# A nanobody interface on a bacterial GYF domain-containing protein

A tryptophan in a loop of the target, met by three hydrophobic side chains of the starting nanobody, marked the binding site on this bacterial GYF domain-containing protein. All structures and changes in binding came from computed models and their scoring, and none was measured in the laboratory.

Target sequence: MRFWVFDKRTKKILGPYSVERFKAMPGLLTLDTKVAPEGASRVHDWRKVKDVPVLKGLLDAVGTPENPEVVEPDEPTPPPKR

Starting nanobody (VHH, 119 residues): QVQLQESGGGLVQAGGSLRLSCAASGISMDYAMDAWYRQTPGKQRERIAIIGDGGHGHYVDSVKGRFTISRDDAKNTMYLQMNSLIPEDTAVYYCNLMTLSDDDGSEFWGRGTQVTVSS

The two are predicted to dock like this:
């Protein structure tokens, strides 16, 4: 199952990406990010991630630092980007 | 406002090639989901090609390897290169753009261009 994603920053539509590929890009989604299934072709097929259980579950499992004790001094920092 | 103009359709012999163009005004294609559809007699309109991440085309199986979707951002024009045409490709071809914003979005369609592939 793959999804298109709307990137608010660039105002571009990206994808389609698989759920596994979204796991590899943890900064791409927020709860308010608009997505649509790969086969979708109409504006009303787009939903926020918070309303798409499989993608919301990714944010709950991946994007939450379980340990906010410090502002992440120990974790490998993703490359700051370009 | 937004206008889409398709061109490049026509009559071609089987095995031949055509290139369809869709020129847009009033909207930048770079900020839209850009697709080609076709409608054959007696069937519903189907999406056959769409531009995805990095400008890469995604296709239905019936046209994979024969058709190529592309976009020229400087000309704000989308193309469909159709090679190795067969009579089953006879249809009206439509370009389609869809845009999104935080709250809403819009869909835009061309008028269609007839492609006829003869034996």

Residues were numbered sequentially along each chain, without an antibody numbering scheme. The tryptophan, target Trp46, was contacted by binder Met33, Met98 and Leu100. CDR1 lay against target Lys11 to Ile13, CDR2 against Trp4 and Gly15 to Tyr17, and CDR3 against Phe6, Lys8, Lys34, Arg42 and Val43. Each variant was made from, and compared with, the best design at that point, called the parent sequence.

## CDR2 and CDR3 contacts

Binder Asp53 to Ser with Ser101 to Thr left predicted affinity about the same, and the parent sequence was retained. In CDR2, Asp53 had hydrogen-bonded to the target's Gly15 backbone and Tyr17, whereas serine bonded to the Ile13 backbone in a shifted pose. In CDR3, Thr101 kept the backbone hydrogen bond to target Lys34. Binder His58 lost its packing on target Pro16, and framework Arg47 exchanged the target's Glu38 and Ala40 backbones for that of Gly39.

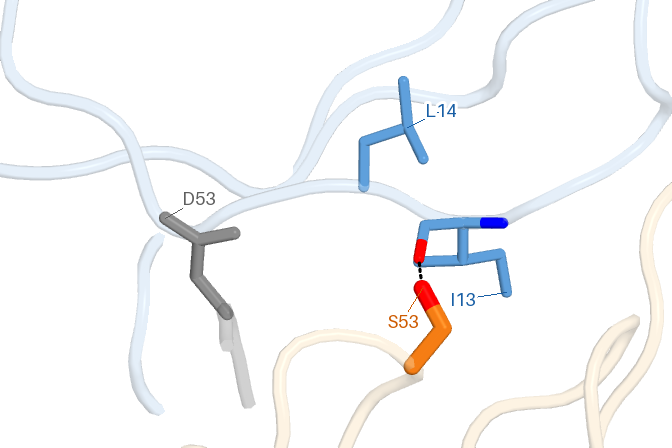
Asp53 to Ser near target Ile13 and Leu14, with the old binder laid onto the new pose, the old side chain gray, the new one orange and target residues blue. Here and below, any dashes link polar atoms that lie close in one sampled model; the text follows the consensus of the predictions, so the two can differ.

Ser106 to Val in CDR3 made no real difference to the score and was not kept. Both residues only grazed target Val43, so the added hydrophobic surface apparently had little to cover. Elsewhere, binder His58 gained contact with target Trp4.

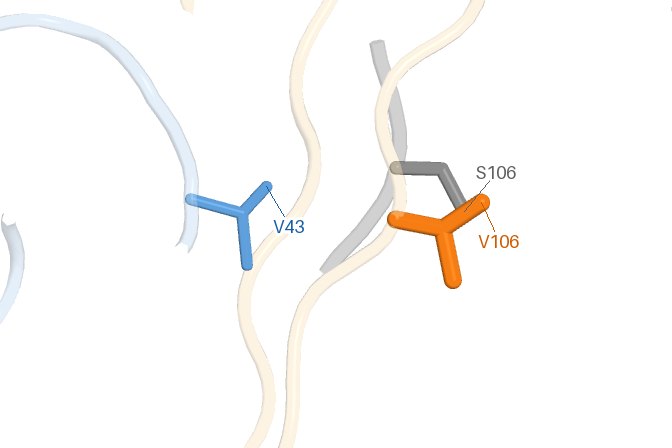
Ser106 to Val beside target Val43.

A variant combining Met98 to Tyr, Leu100 to Tyr, Asp103 to Tyr and Glu107 to Gln was expected to be a much weaker binder. It was dropped, and no reliable pose was obtained. Met98 and Leu100 had both rested on target Trp46, where two rigid aromatic rings may not have fitted, but the four CDR3 effects could not be separated.

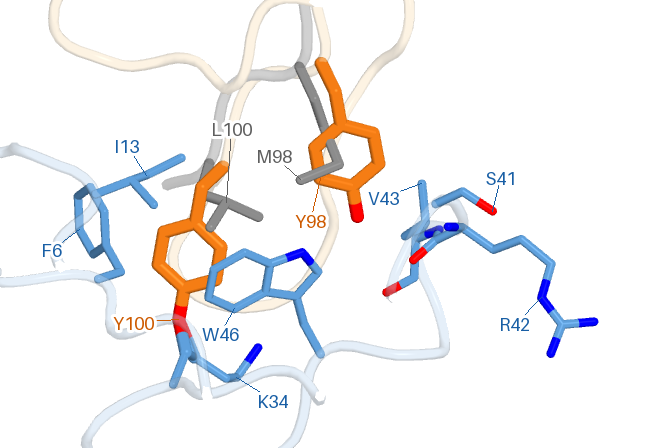
Met98 to Tyr and Leu100 to Tyr near target Phe6, Arg42, Val43 and Trp46.

With Gly52 to Tyr in CDR2, predicted affinity fell, and the glycine stayed. It had lightly touched target Trp4 and Gly15, while the variant could not be placed with confidence. The gap there was probably too narrow for a ring.

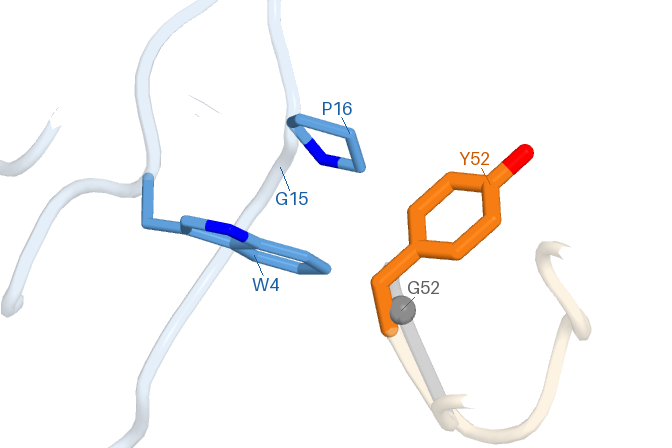
Gly52 to Tyr near target Trp4, Gly15 and Pro16, with the variant laid onto the earlier pose.

Thr99 to Val in CDR3 was neither favored nor disfavored by the calculation, and the parent sequence stood. Threonine had brushed target Val43, and the similarly shaped valine made no consistent contact. Binder Glu107 also lost its hydrogen bond to the Val43 backbone, at no evident cost.

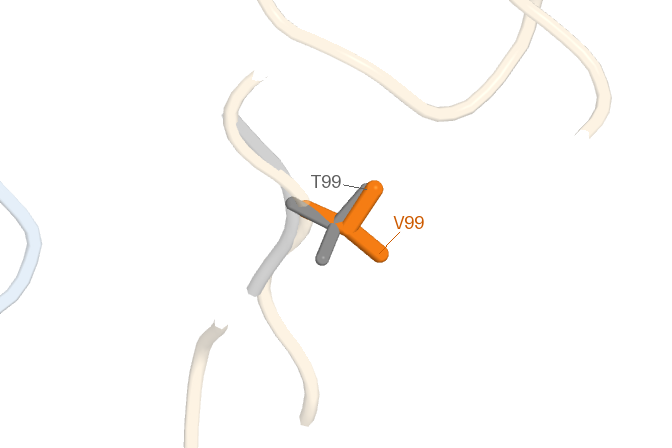
Thr99 to Val, with no target residue close enough to be drawn.

## CDR1 and the Val43 side of the site

Asp30 to Ser, Tyr31 to Arg and Ala32 to Val in CDR1, together with Leu100 to Phe, were inferior by the score and were discarded. The pose became uncertain. In the parent sequence, Asp30 had formed a salt bridge with target Lys12, Tyr31 had lain against Lys11 and Lys12, and Ala32 had grazed Ile13. An arginine facing two lysines or a ring crowding target Trp46 could have contributed, but neither was tested alone.

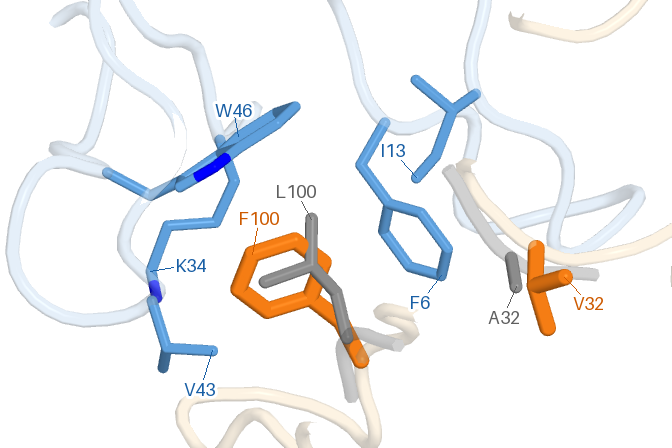
Leu100 to Phe and Ala32 to Val near target Phe6, Ile13 and Trp46.

The calculation disfavored Ser101 to Thr paired with Gly105 to Val, and neither was adopted. No dependable pose emerged. Thr101 had earlier preserved the hydrogen bond to target Lys34, so suspicion fell on the loss of Gly105, which lay at the edge of target Val43.

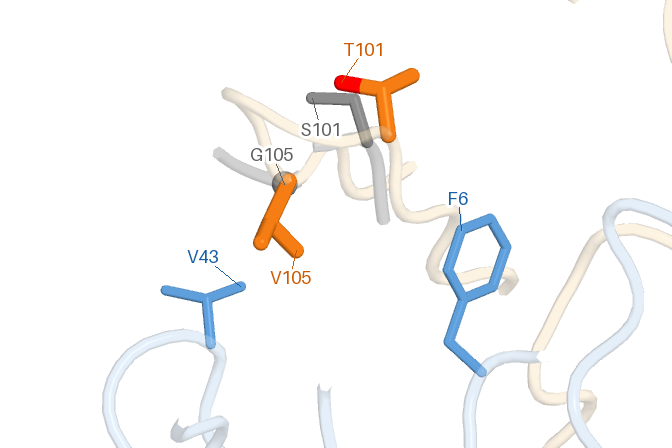
Ser101 to Thr and Gly105 to Val near target Phe6 and Val43.

Glu107 to Val raised predicted affinity, and this variant became the parent sequence. The CDR3 glutamate had packed against target Arg42 and Val43 and bonded to the Val43 backbone, whereas valine only skimmed Val43. Binder Met98 gained contact with target Ser41, but binder Asp102 lost its salt bridge to target Lys8. These contacts did not explain the improvement.

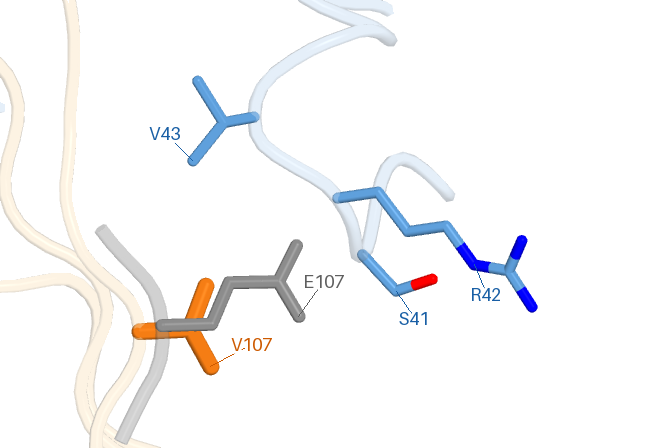
Glu107 to Val beside target Ser41, Arg42 and Val43.

## The loops facing Gly15 and Lys34

Gly52 to Ser with Asp53 to Asn was expected to bind more weakly and was set aside. Ser52 touched target Trp4 and bonded to the Ile13 backbone. Asn53 bonded to the target's Lys11 and Ile13 backbones, giving up the aspartate's links to Gly15 and Tyr17 and a salt bridge to Arg21 seen in the parent sequence. The binder also lost its Asp30 salt bridge to target Lys12 and its Ser101 bond to target Lys34, so the new bonds apparently did not offset the losses.

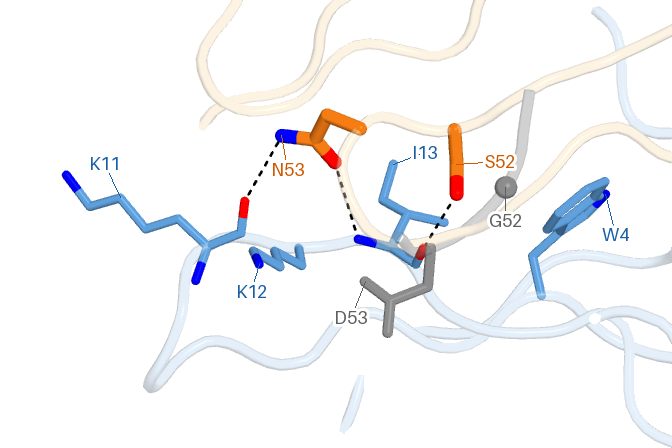
Asp53 to Asn and Gly52 to Ser near target Trp4, Lys11, Lys12 and Ile13, with the old binder laid onto the new pose.

For Gly105 to Val alone, predicted affinity fell sharply, and the glycine was retained. The variant had no convincing pose. Since Gly105 had hardly contacted target Val43, its value probably lay in its small size or in a CDR3 backbone conformation that a branched residue could not adopt.

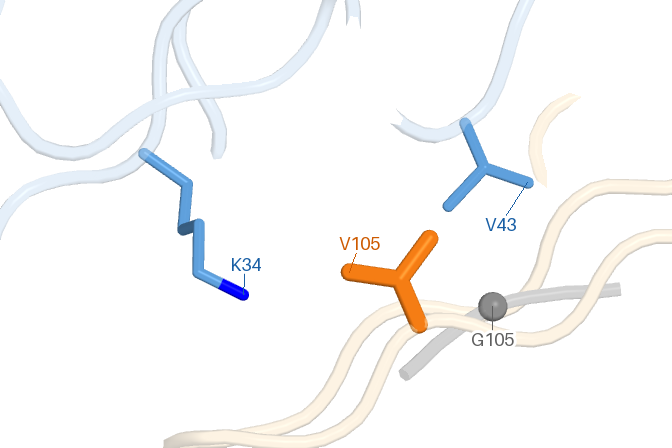
Gly105 to Val near target Lys34 and Val43.

Asp53 to Ile with Asp103 to Glu was far inferior by the score and was rejected, with the pose unresolved. An isoleucine side chain could not reproduce the aspartate's polar contacts with target Tyr17 and Arg21 or offer others. Asp103 had only grazed target Lys34, but lengthening it might also have disturbed CDR3.

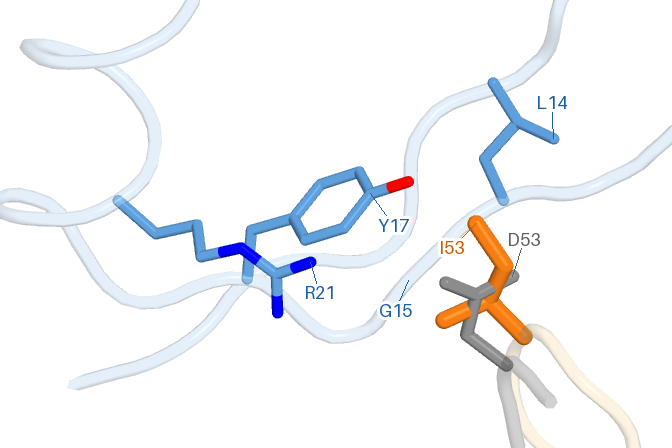
Asp53 to Ile near target Leu14, Gly15, Tyr17 and Arg21.

Asp102 to Trp and Asp103 to Asn were together strongly disfavored by the calculation and were not carried forward. The model gave no trustworthy pose. Asp102 had made a backbone hydrogen bond to target Lys34, and removing two negative charges while adding bulk plausibly suited this lysine-rich surface poorly.

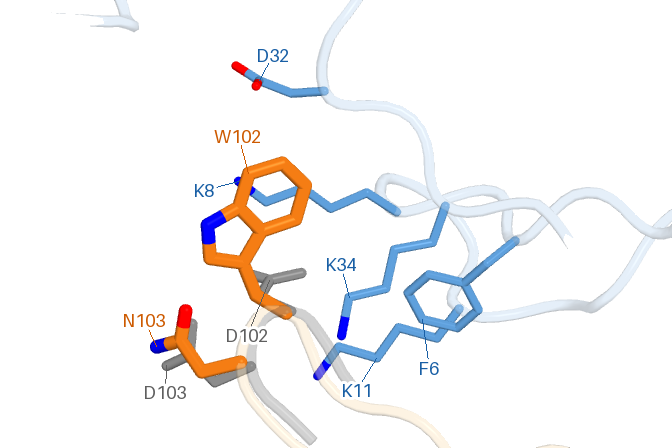
Asp102 to Trp and Asp103 to Asn near target Phe6, Lys8, Lys11 and Lys34.

Ile50 to Met, Asp53 to Leu, Leu100 to Trp and Gly105 to Trp produced a steep fall in predicted affinity, leaving the parent sequence in place. No pose was well defined. The variant altered Ile50, which had rested on target Trp4, removed the polar group at 53 and enlarged two CDR3 residues. Any of these could have been responsible.

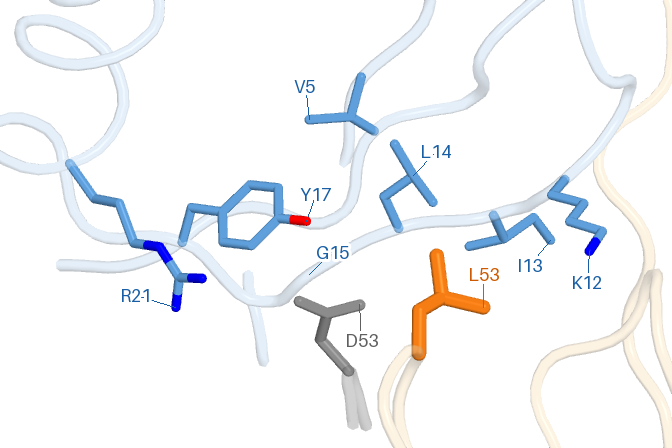
Asp53 to Leu near target Leu14, Gly15, Tyr17 and Arg21, with the variant laid onto the earlier pose.

The variant carrying Asp53 to Ser, His58 to Phe, Leu100 to Val and Ser101 to Asp was expected to be a stronger binder and became the parent sequence. Ser53 lost target Tyr17 and Arg21 but touched Leu14 and bonded to the Gly15 backbone through both its backbone and its hydroxyl. Phe58 gave up the histidine's hydrogen bond to target Arg2, keeping Pro16 and adding Pro76; aromatic rings commonly pack well on prolines.

The smaller Val100 retained target Ile13 and Trp46 but lost Phe6. Asp101 brushed target Phe6 and Lys34 without the serine's backbone bond, while binder Asp102 regained packing on target Lys8. No single substitution could be credited.

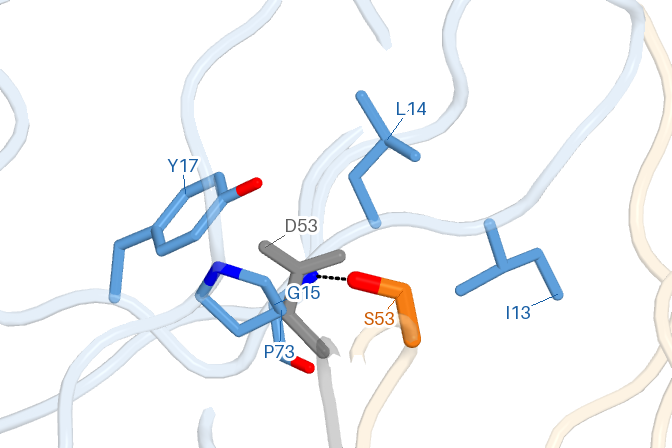
Asp53 to Ser near target Ile13, Leu14, Gly15 and Tyr17, with the old binder laid onto the new pose.

Gly52 to Phe with Asp103 to Ser was markedly inferior by the score and was dropped. It lacked a reliable pose. As with tyrosine, a ring at 52 probably crowded target Trp4, Gly15 and Pro16, although losing the acid near target Lys34 might have added to the effect.

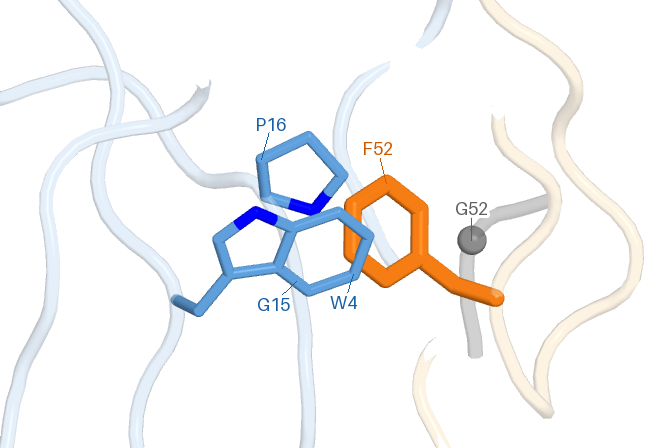
Gly52 to Phe near target Trp4, Gly15 and Pro16, with the variant laid onto the earlier pose.

## The strand at Lys12

The calculation favored Asp30 to Arg with Met33 to Leu, and both CDR1 substitutions entered the parent sequence. Arg30 replaced the salt bridge to target Lys12 with a nearby like charge, ordinarily a penalty. Leu33 kept target Trp4 and Ile13 but lost Trp46. Binder Ser53 moved its hydrogen bonds from target Gly15 to the Ile13 backbone and packed against Lys12. That rearrangement may have helped, but the contacts did not clearly account for the gain.

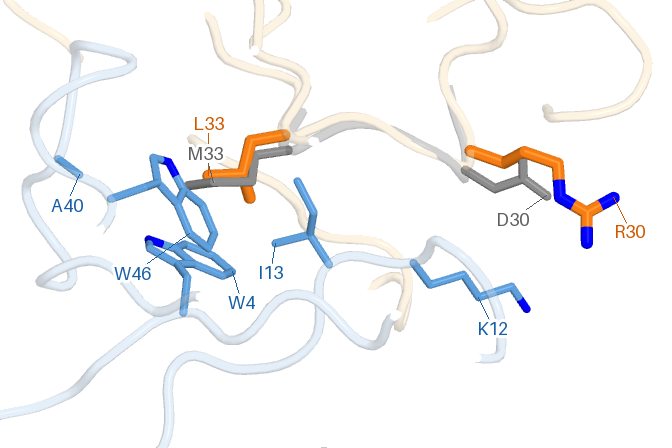
Met33 to Leu and Asp30 to Arg near target Trp4, Lys12, Ile13 and Trp46.

With Gly52 to Asn and Gly54 to Asp in CDR2, predicted affinity rose, and both were kept. Gly52 had only brushed target Trp4 and Ile13, and Gly54 had made no stable contact. Asn52 now bonded to the target's Gly15 backbone, which Ser53 had vacated, and Asp54 gave target Lys12 a salt bridge again. Either new contact could have supplied the gain.

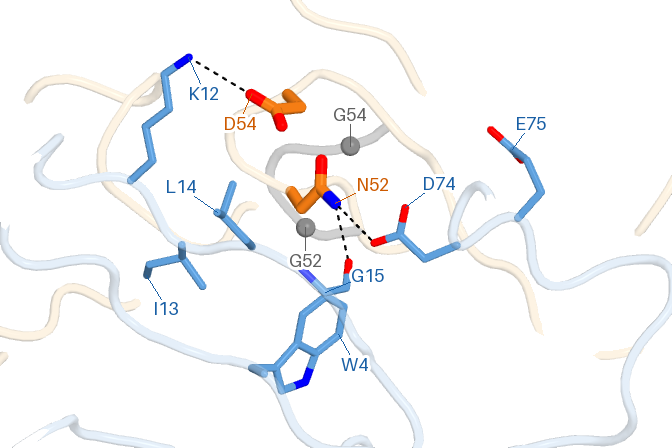
Gly52 to Asn and Gly54 to Asp near target Trp4, Lys12, Ile13 and Gly15.

## The whole interface

That variant was the best design overall. It had a confidently modelled interface and was expected to be a much stronger binder than the starting nanobody.

Final sequence: QVQLQESGGGLVQAGGSLRLSCAASGISMRYALDAWYRQTPGKQRERIAIINSDGHGFYVDSVKGRFTISRDDAKNTMYLQMNSLIPEDTAVYYCNLMTVDDDDGSVFWGRGTQVTVSS

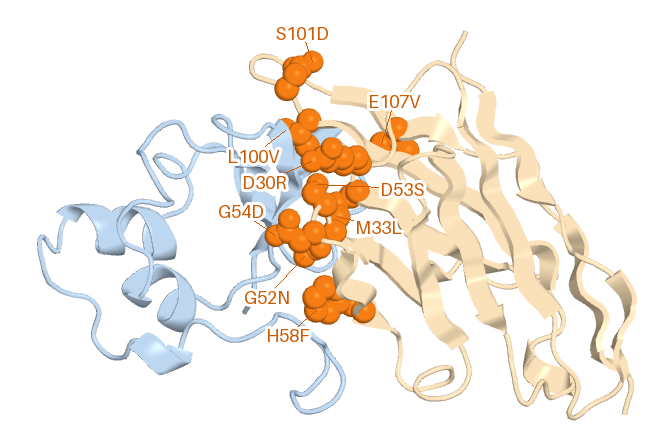
The final complex, with the target pale blue, the binder pale orange and side chains that differ from the start as orange spheres.

The predictions favored moderately sized aliphatic side chains over the target's hydrophobic center: binder Leu33 and Ile50 on Trp4, Leu33 also on Ile13, and Val100 on Phe6 and Trp46. Aromatic residues suited the margins, with binder Tyr31 on target Lys11 and Lys12 and Phe58 on Trp4, Pro16 and Pro76. Binder Met98 covered target Ser41 and Arg42, and valine was preferred to glutamate at nearby 107.

The target's exposed backbone called for hydrogen-bonding partners, supplied by binder Asn52 at Gly15, Ser53 at Ile13 and Arg47 at Glu38 and Ala40. Its lysines were matched by acids: binder Asp54 paired with Lys12 and Asp102 with Lys8, while Asp101 and Asp102 made backbone bonds to Lys34.

The calculation argued most directly against tyrosine at binder position 52 and valine in place of Gly105. Aromatic rings at 98, 100 or 102, hydrophobic residues at 53 and replacements of Asp103 appeared only in disfavored variants, but always alongside other substitutions, so the case for avoiding them was less certain.